# Worked Problems: A Nanobody Against a MarR Family Regulator

Target, a MarR family transcriptional regulator from Bacillota: MGAGTSAEEFFLKSINVESIFEFVERTDYLFLYSIKECVEKSDCHEGVYLSEVAEYMKLSIPETSKMVKSLENKGYIIWKLDEKKERTYLVLTNKAIELSNCQKEKMIEAYEKIISNIQEDDLEVTRCTLRKIRQLMEEIK

Starting binder, a nanobody (VHH): EVQLVESGGGVVQPGGSLRLSCVASRIDIGYFPFAWYRQTPGNQRDWLATIFSESNIKYADSVKGRFTVSRDNAKNTVYLQMNSLRPEDTALYYCRDQNLDYWGQGTLVTVSS

Residues are numbered sequentially along each chain, not by an antibody scheme. MarR family proteins are typically DNA-binding regulators of transcription. Everything below, structures and outcomes alike, is computed by a model rather than measured at the bench.

The site on the target combines three surfaces. Helices supply L50, I61, P62, S65, K66, K69 and E72, which mix greasy patches with positive charge. Strands supply W79, K80, L81 and T88, and a loop between them supplies K85, E86 and R87.

The starting binder meets the helices with Y31 and F32 of CDR1: Y31 lies against S65, K66 and K69, and F32 against L50, I61 and S65. P33, also in CDR1, and F52 in CDR2 cover the strands around W79 and T88. In CDR3, Q98 hydrogen-bonds to the backbone of K85 and touches T88, N99 reaches L50, W79 and T88, and L100 meets I61. Framework residues Y37 and W47 hold the K85 end.

Each mutant below is built on the running best, which at first is the starting binder.

## 1. P33W/Q98N/N99M

Hypothetically, would P33W/Q98N/N99M make this binder worse at binding the target or better?

Worse, and by a large predicted margin; the starting binder remains the running best. Before the changes, P33 sits against W79 and T88, Q98 holds the K85 backbone, and N99 touches L50 and W79 while hydrogen-bonding to T88. For the mutant the model finds no pose it trusts, so no new contacts can be read. Three changes arrive together, and the blame cannot be divided among them.

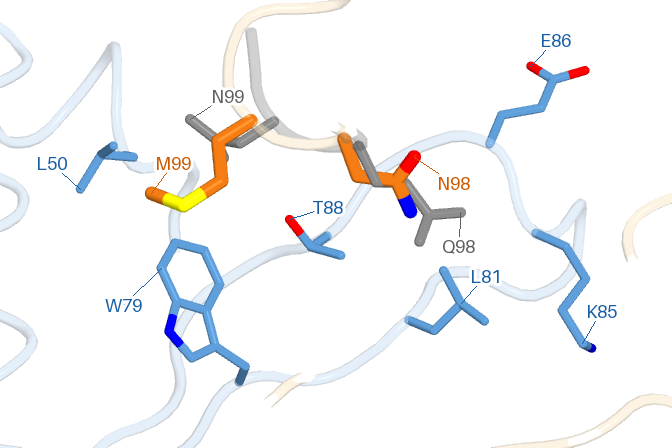
N99M and Q98N laid onto the earlier design's pose, with the old side chains gray, the new ones orange, and target residues including L50, W79, K85 and T88 blue. These views use one predicted model apiece and draw its polar contacts as dashes; the text counts only contacts that most of the models share.

## 2. Y31W

State whether Y31W is favourable or unfavourable for binding.

Unfavourable, strongly so by prediction, and the running best is unchanged. Y31 in CDR1 rests on S65, K66 and K69 of the target helix. With W31 the predicted placement is too uncertain to interpret. Only one residue differs, so the fall belongs to this change; tryptophan's extra bulk may be more than this spot can take.

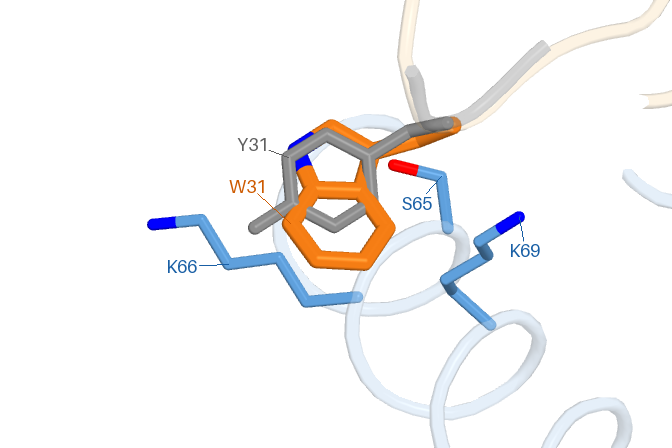
Y31W beside target residues S65, K66 and K69.

## 3. Y31V/Q98E/L100F

What happens to binding of the target when the binder carries Y31V/Q98E/L100F?

Binding probably deteriorates, and severely; the running best stays as it was. The changes replace the aromatic ring over S65, K66 and K69, the CDR3 glutamine that bonds to the K85 backbone, and the leucine against I61. Again the model offers no dependable pose. Q98E does put a negative charge near the target's E86, which could repel it, but with three changes made at once that remains a suspicion.

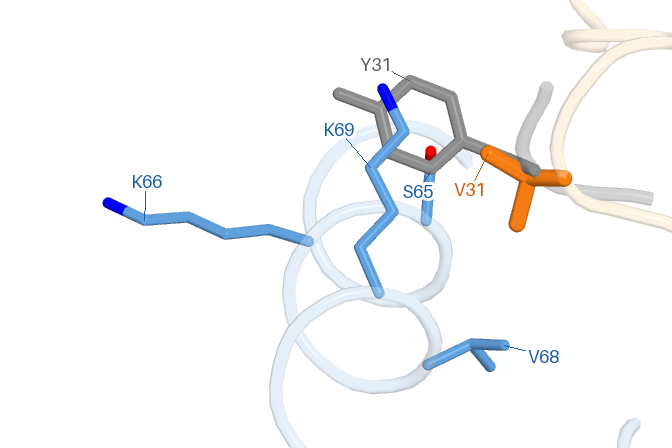
Y31V beside target residues S65, K66, V68 and K69.

## 4. Q98L

We would like to know, if possible, whether the Q98L variant should be considered a downgrade from the running best.

No, essentially a lateral move by prediction, and it is not carried forward. Q98 makes a side-chain hydrogen bond to the backbone of K85 and touches T88. L98 keeps T88 but, being nonpolar, cannot make that bond. Elsewhere, the backbone of Y31 gains a hydrogen bond to S65, which may help balance the loss.

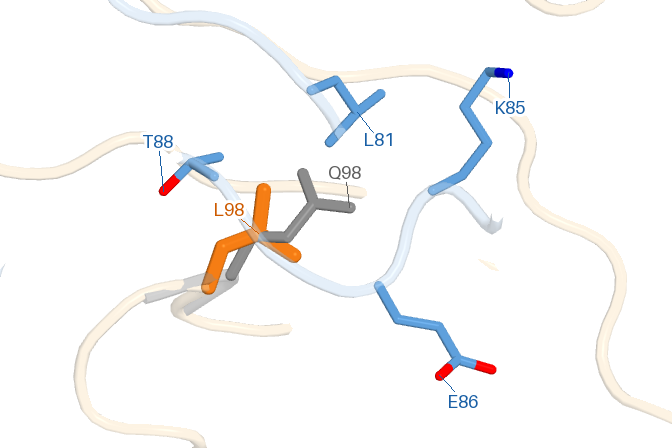
Q98L beside target residues L81, K85, E86 and T88.

## 5. Y31L

Which direction does binding move with Y31L?

Upward, by a clear predicted step, and Y31L becomes the new running best. Y31 covers S65, K66 and K69. L31 keeps the first two, exchanges K69 for P62, and adds a hydrogen bond from its own backbone to S65. The gain may come from setting a greasy side chain against P62 rather than beside a charged lysine. It outweighs a loss in CDR3, where N99 no longer touches W79.

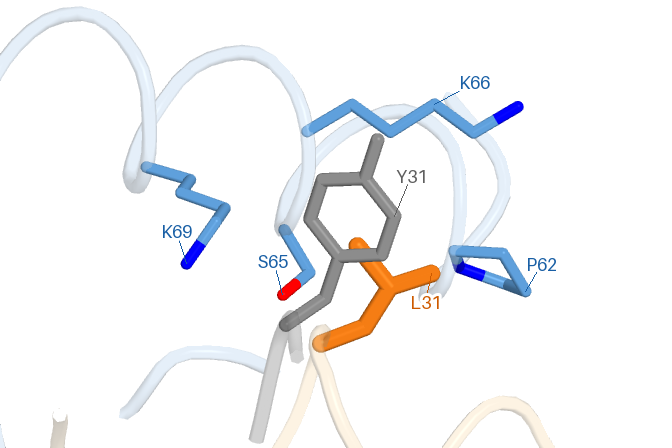
Y31L beside target residues P62, S65, K66 and K69.

## 6. Q98Y

Hypothetically, would Q98Y make this binder worse at binding the target or better?

Worse, by a large predicted margin, so Q98 stays in the running best. Q98 touches L81 and T88 and bonds to the K85 backbone. Y98 holds L81 and T88 and adds E86, but that bond disappears. Y37 and W47 lose their hold on K85 too, and L31 leaves P62, while L100 gains I61. The larger ring seems to cost the binder its grip around K85 in this setting.

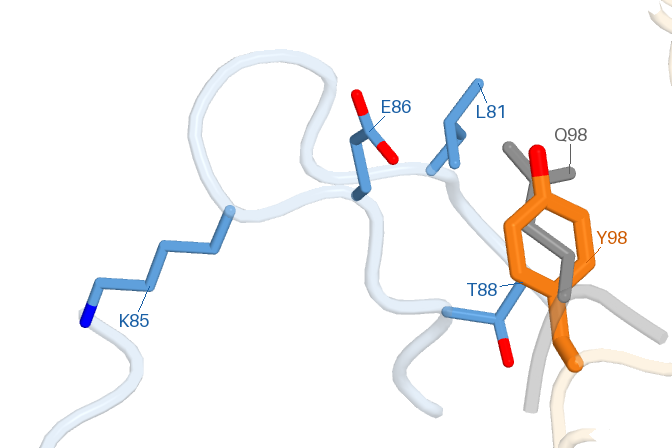
Q98Y beside target residues L81, K85, E86 and T88.

## 7. L100V

State whether L100V is favourable or unfavourable for binding.

Unfavourable, by a plain predicted margin, and the running best keeps L100. This CDR3 leucine only grazes I61, and the shorter valine has no lasting contact with the target at all. L31 also drops P62 and its backbone bond to S65. New contacts appear, from L31 to K69, N99 to W79, and the backbone of Q98 to that of T88, yet they do not make up the difference. Valine's shorter reach is a likely cause.

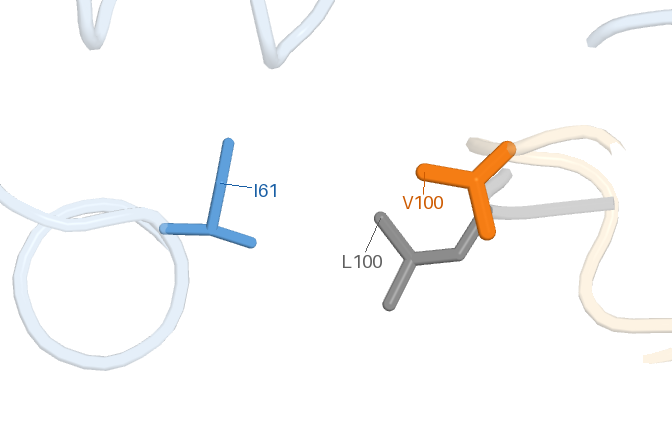
L100V beside target residue I61.

## 8. P33N

What happens to binding of the target when the binder carries P33N?

Binding probably improves, by a clear step, and the running best now carries Y31L/P33N. P33 lies against W79 and T88. N33 keeps both and adds a hydrogen bond to T88, something proline's side chain cannot offer. Nearby, F32 picks up P62, N99 bonds to T88 and L100 meets I61. A polar group facing a threonine plausibly accounts for part of the gain.

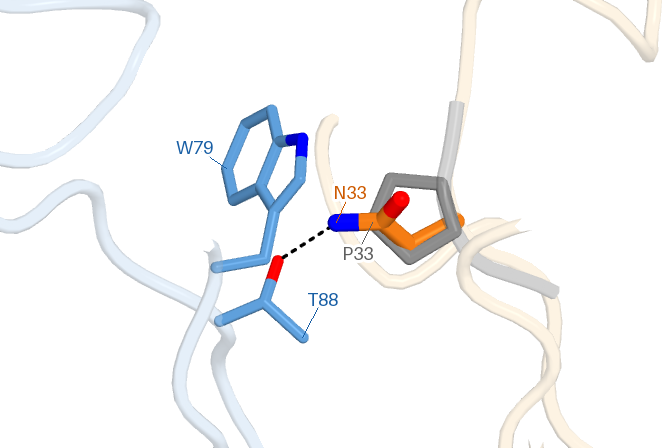
P33N beside target residues W79 and T88.

## 9. L31H/Q98Y/N99H

We would like to know, if possible, whether the L31H/Q98Y/N99H variant should be considered a downgrade from the running best.

No, an upgrade by a clear predicted step, and all three changes are carried forward. H31 covers S65, K66 and K69, giving up P62 and the backbone bond of L31. Y98 spans L81, E86, R87 and T88 and still bonds to the K85 backbone, unlike the Y98 of the earlier single mutant. H99 keeps L50, regains W79 and swaps a bond to T88 for one to S65. F32 loses L50 and I61, so the gain is not free. The contacts suggest the partners let Y98 fit, but no single change can claim the credit.

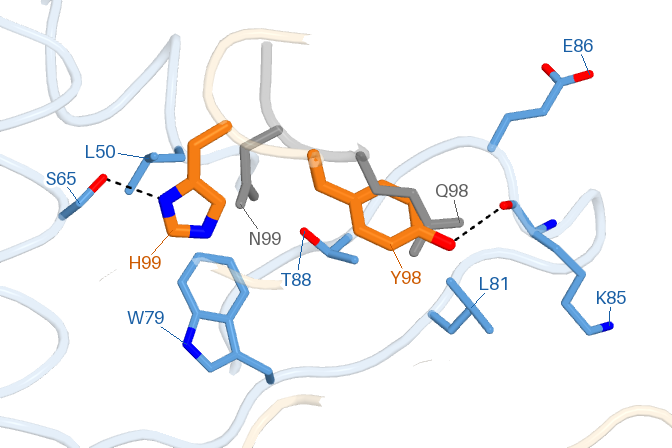
Q98Y and N99H beside target residues including L50, S65, W79, K85 and T88.

## 10. H99D

Which direction does binding move with H99D?

Downward, and far, by prediction; the running best keeps H99. H99 lies against L50 and W79 and hydrogen-bonds to S65. D99 retains L50 and bonds to T88 instead, losing W79. Y37 turns from the K85 backbone to E86, and W47 lets go of K85. A small, negatively charged side chain is probably a poor substitute for an aromatic ring between L50 and W79.

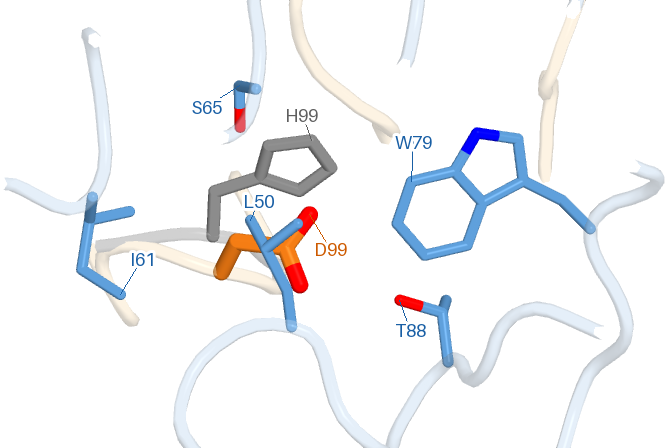
H99D beside target residues L50, I61, S65, W79 and T88.

## 11. G30E/H31Y/N33P

Hypothetically, would G30E/H31Y/N33P make this binder worse at binding the target or better?

Worse, by a plain predicted margin, and the running best stands. E30 grazes K69 just as G30 does, and Y31 covers the same S65, K66 and K69 as H31. The visible difference is at position 33, where P33 gives up W79 and the hydrogen bond to T88, leaving only a slight touch on T88. That loss mirrors the earlier gain from P33N, though the other two changes may contribute.

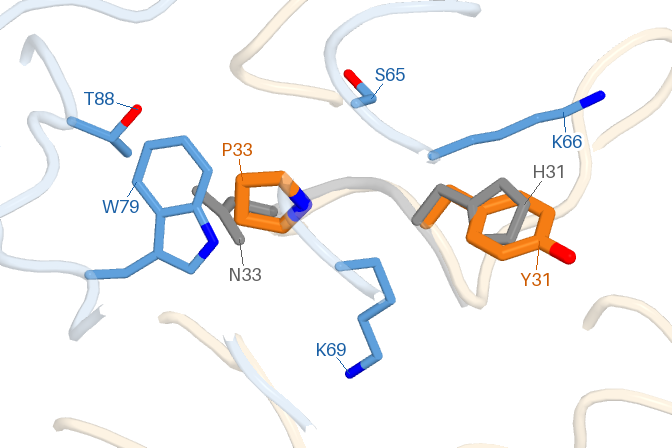
H31Y and N33P beside target residues S65, K66, K69, W79 and T88.

## 12. N56M/R96V/H99Y

State whether N56M/R96V/H99Y is favourable or unfavourable for binding.

Unfavourable, strongly so by prediction, and none of the changes is kept. In the running best, N56 in CDR2 grazes W79, R96 in CDR3 bonds to the backbone of E86, and H99 holds L50, W79 and S65. The mutant is modelled in a different pose: M56 meets E112, I115 and S116, Y99 bonds to Y111, and V96 touches nothing steadily. Valine cannot replace arginine's polar contact, but the contacts do not say which change shifts the pose.

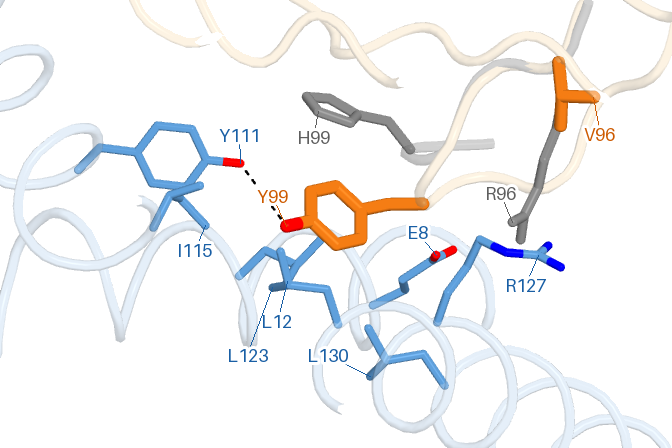
H99Y and R96V, with the old binder laid onto the new pose, beside target residues including Y111, I115 and L123.

## 13. S53K/Y98H/H99Y

What happens to binding of the target when the binder carries S53K/Y98H/H99Y?

Binding probably deteriorates, again severely, and the running best is untouched. S53 in CDR2 grazes K69 and E72, Y98 spans the strand and loop from L81 to T88, and H99 sits between L50 and W79. The mutant has no reliable modelled pose, so the contacts cannot explain the result or separate the three changes.

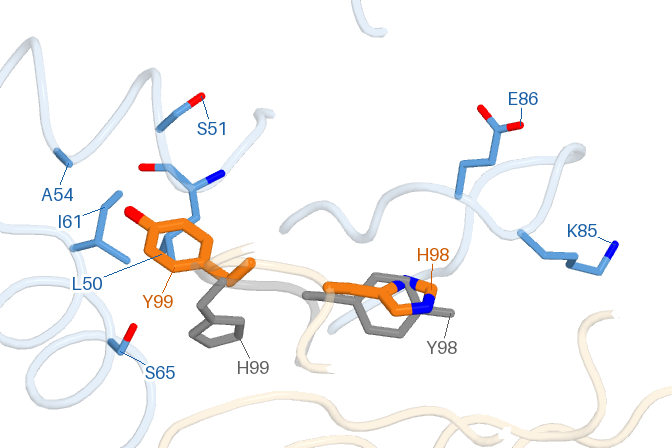
Y98H and H99Y laid onto the earlier design's pose, beside target residues including L50, I61, S65, K85 and E86.

## 14. G30D/N56G/Y98P

We would like to know, if possible, whether the G30D/N56G/Y98P variant should be considered a downgrade from the running best.

Yes, a downgrade, and a large one by prediction; the running best remains. G30 and N56 make only slight contacts, with K69 and W79, while Y98 covers L81, E86, R87 and T88 and bonds to the K85 backbone. No trustworthy pose emerges for the mutant. Losing the broad aromatic ring at 98 is the likeliest harm, though the other changes are not cleared.

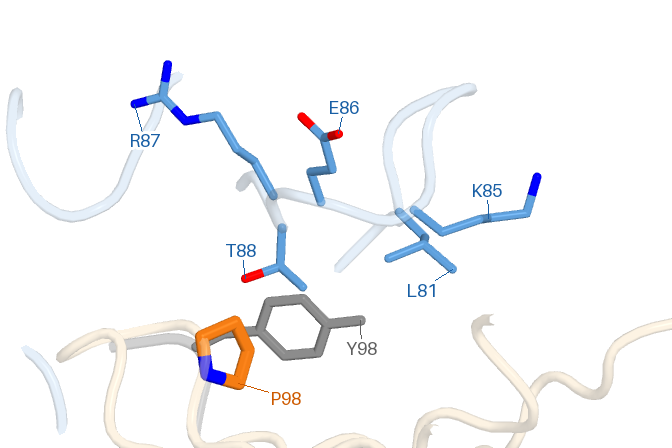
Y98P laid onto the earlier design's pose, beside target residues L81, K85, E86, R87 and T88.

## 15. Y98R

Which direction does binding move with Y98R?

Downward, by a large predicted margin, so Y98 stays. This time the change is alone, and the loss is its own. The tyrosine's contacts with L81, E86, R87, T88 and the K85 backbone give way to a placement the model cannot settle. Arginine could in principle pair with E86, but its positive charge also enters a neighbourhood holding K85 and R87, and that repulsion may dominate.

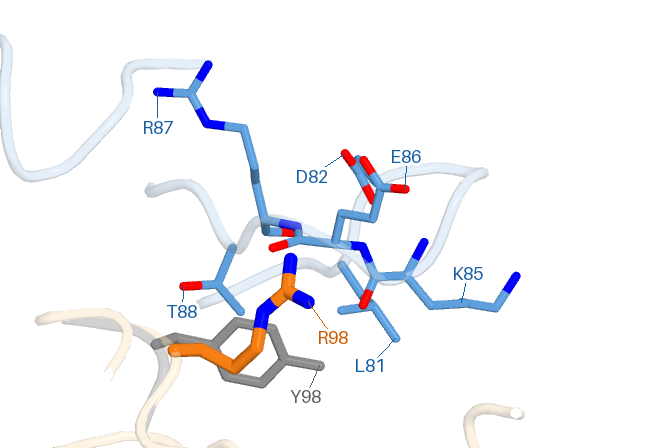
Y98R laid onto the earlier design's pose, beside target residues including L81, K85, E86 and R87.

## 16. Y98W

Hypothetically, would Y98W make this binder worse at binding the target or better?

Neither better nor worse, by prediction, and the running best keeps Y98. W98 covers the same L81, E86, R87 and T88 but loses the hydrogen bond to the K85 backbone. N33 loses its bond to T88, R96 its bond to the E86 backbone, and T50 of the binder its contact with L81. In return, N56 bonds to the W79 backbone and H99 packs against S65. Another large aromatic ring appears able to do much of tyrosine's work.

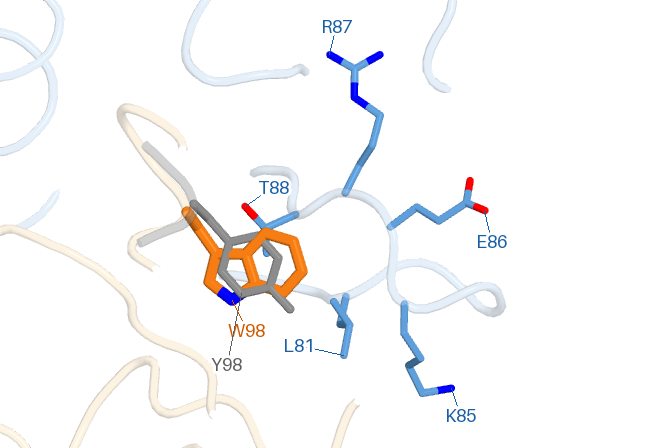
Y98W beside target residues L81, K85, E86, R87 and T88.

## The final design

The overall best is the mutant from problem 9, which differs from the starting binder by Y31H/P33N/Q98Y/N99H and is predicted to bind far better than it.

Final binder: EVQLVESGGGVVQPGGSLRLSCVASRIDIGHFNFAWYRQTPGNQRDWLATIFSESNIKYADSVKGRFTVSRDNAKNTVYLQMNSLRPEDTALYYCRDYHLDYWGQGTLVTVSS

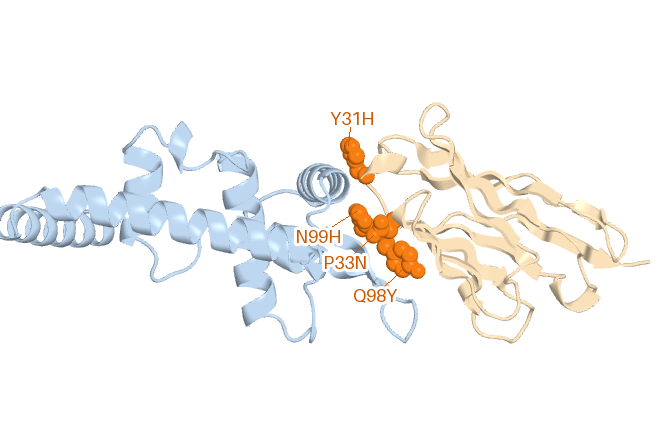
The whole final complex, target pale blue and binder pale orange, with the side chains changed by Y31H/P33N/Q98Y/N99H as orange spheres.

## What this target wants from a binder

The predictions favor a binder that grips the helices with CDR1 and the strands and loop with CDR3, with F52, Y37 and W47 in support.

At position 31, facing S65, K66 and K69, leucine improves on tyrosine by itself, and histidine serves well in the final combination. Tryptophan alone is strongly disfavored. At 33, the predictions favor asparagine, which can both touch W79 and hydrogen-bond to T88; proline lacks that bond.

Position 98 depends most on its surroundings. Tyrosine fares badly alone in an earlier background, yet belongs to the best design alongside H31, N33 and H99. There, tryptophan is about equal and arginine far worse, so a large, uncharged aromatic side chain looks suitable beside L81 and T88. Histidine, proline, asparagine and glutamate appear only in losing combinations, which leaves their own effects unsettled.

At 99, histidine suits the space between L50, W79 and S65, though it arrived with two other changes. Aspartate is clearly disfavored; methionine and tyrosine fail only in company. At 100, leucine is favored over the shorter valine for reaching I61.

The broader advice is to match greasy contacts to L50, I61 and W79, offer polar groups to T88 and the K85 backbone, and avoid aspartate at 99 and arginine at 98. A side chain rejected in one background also merits a second trial once its neighbours have changed.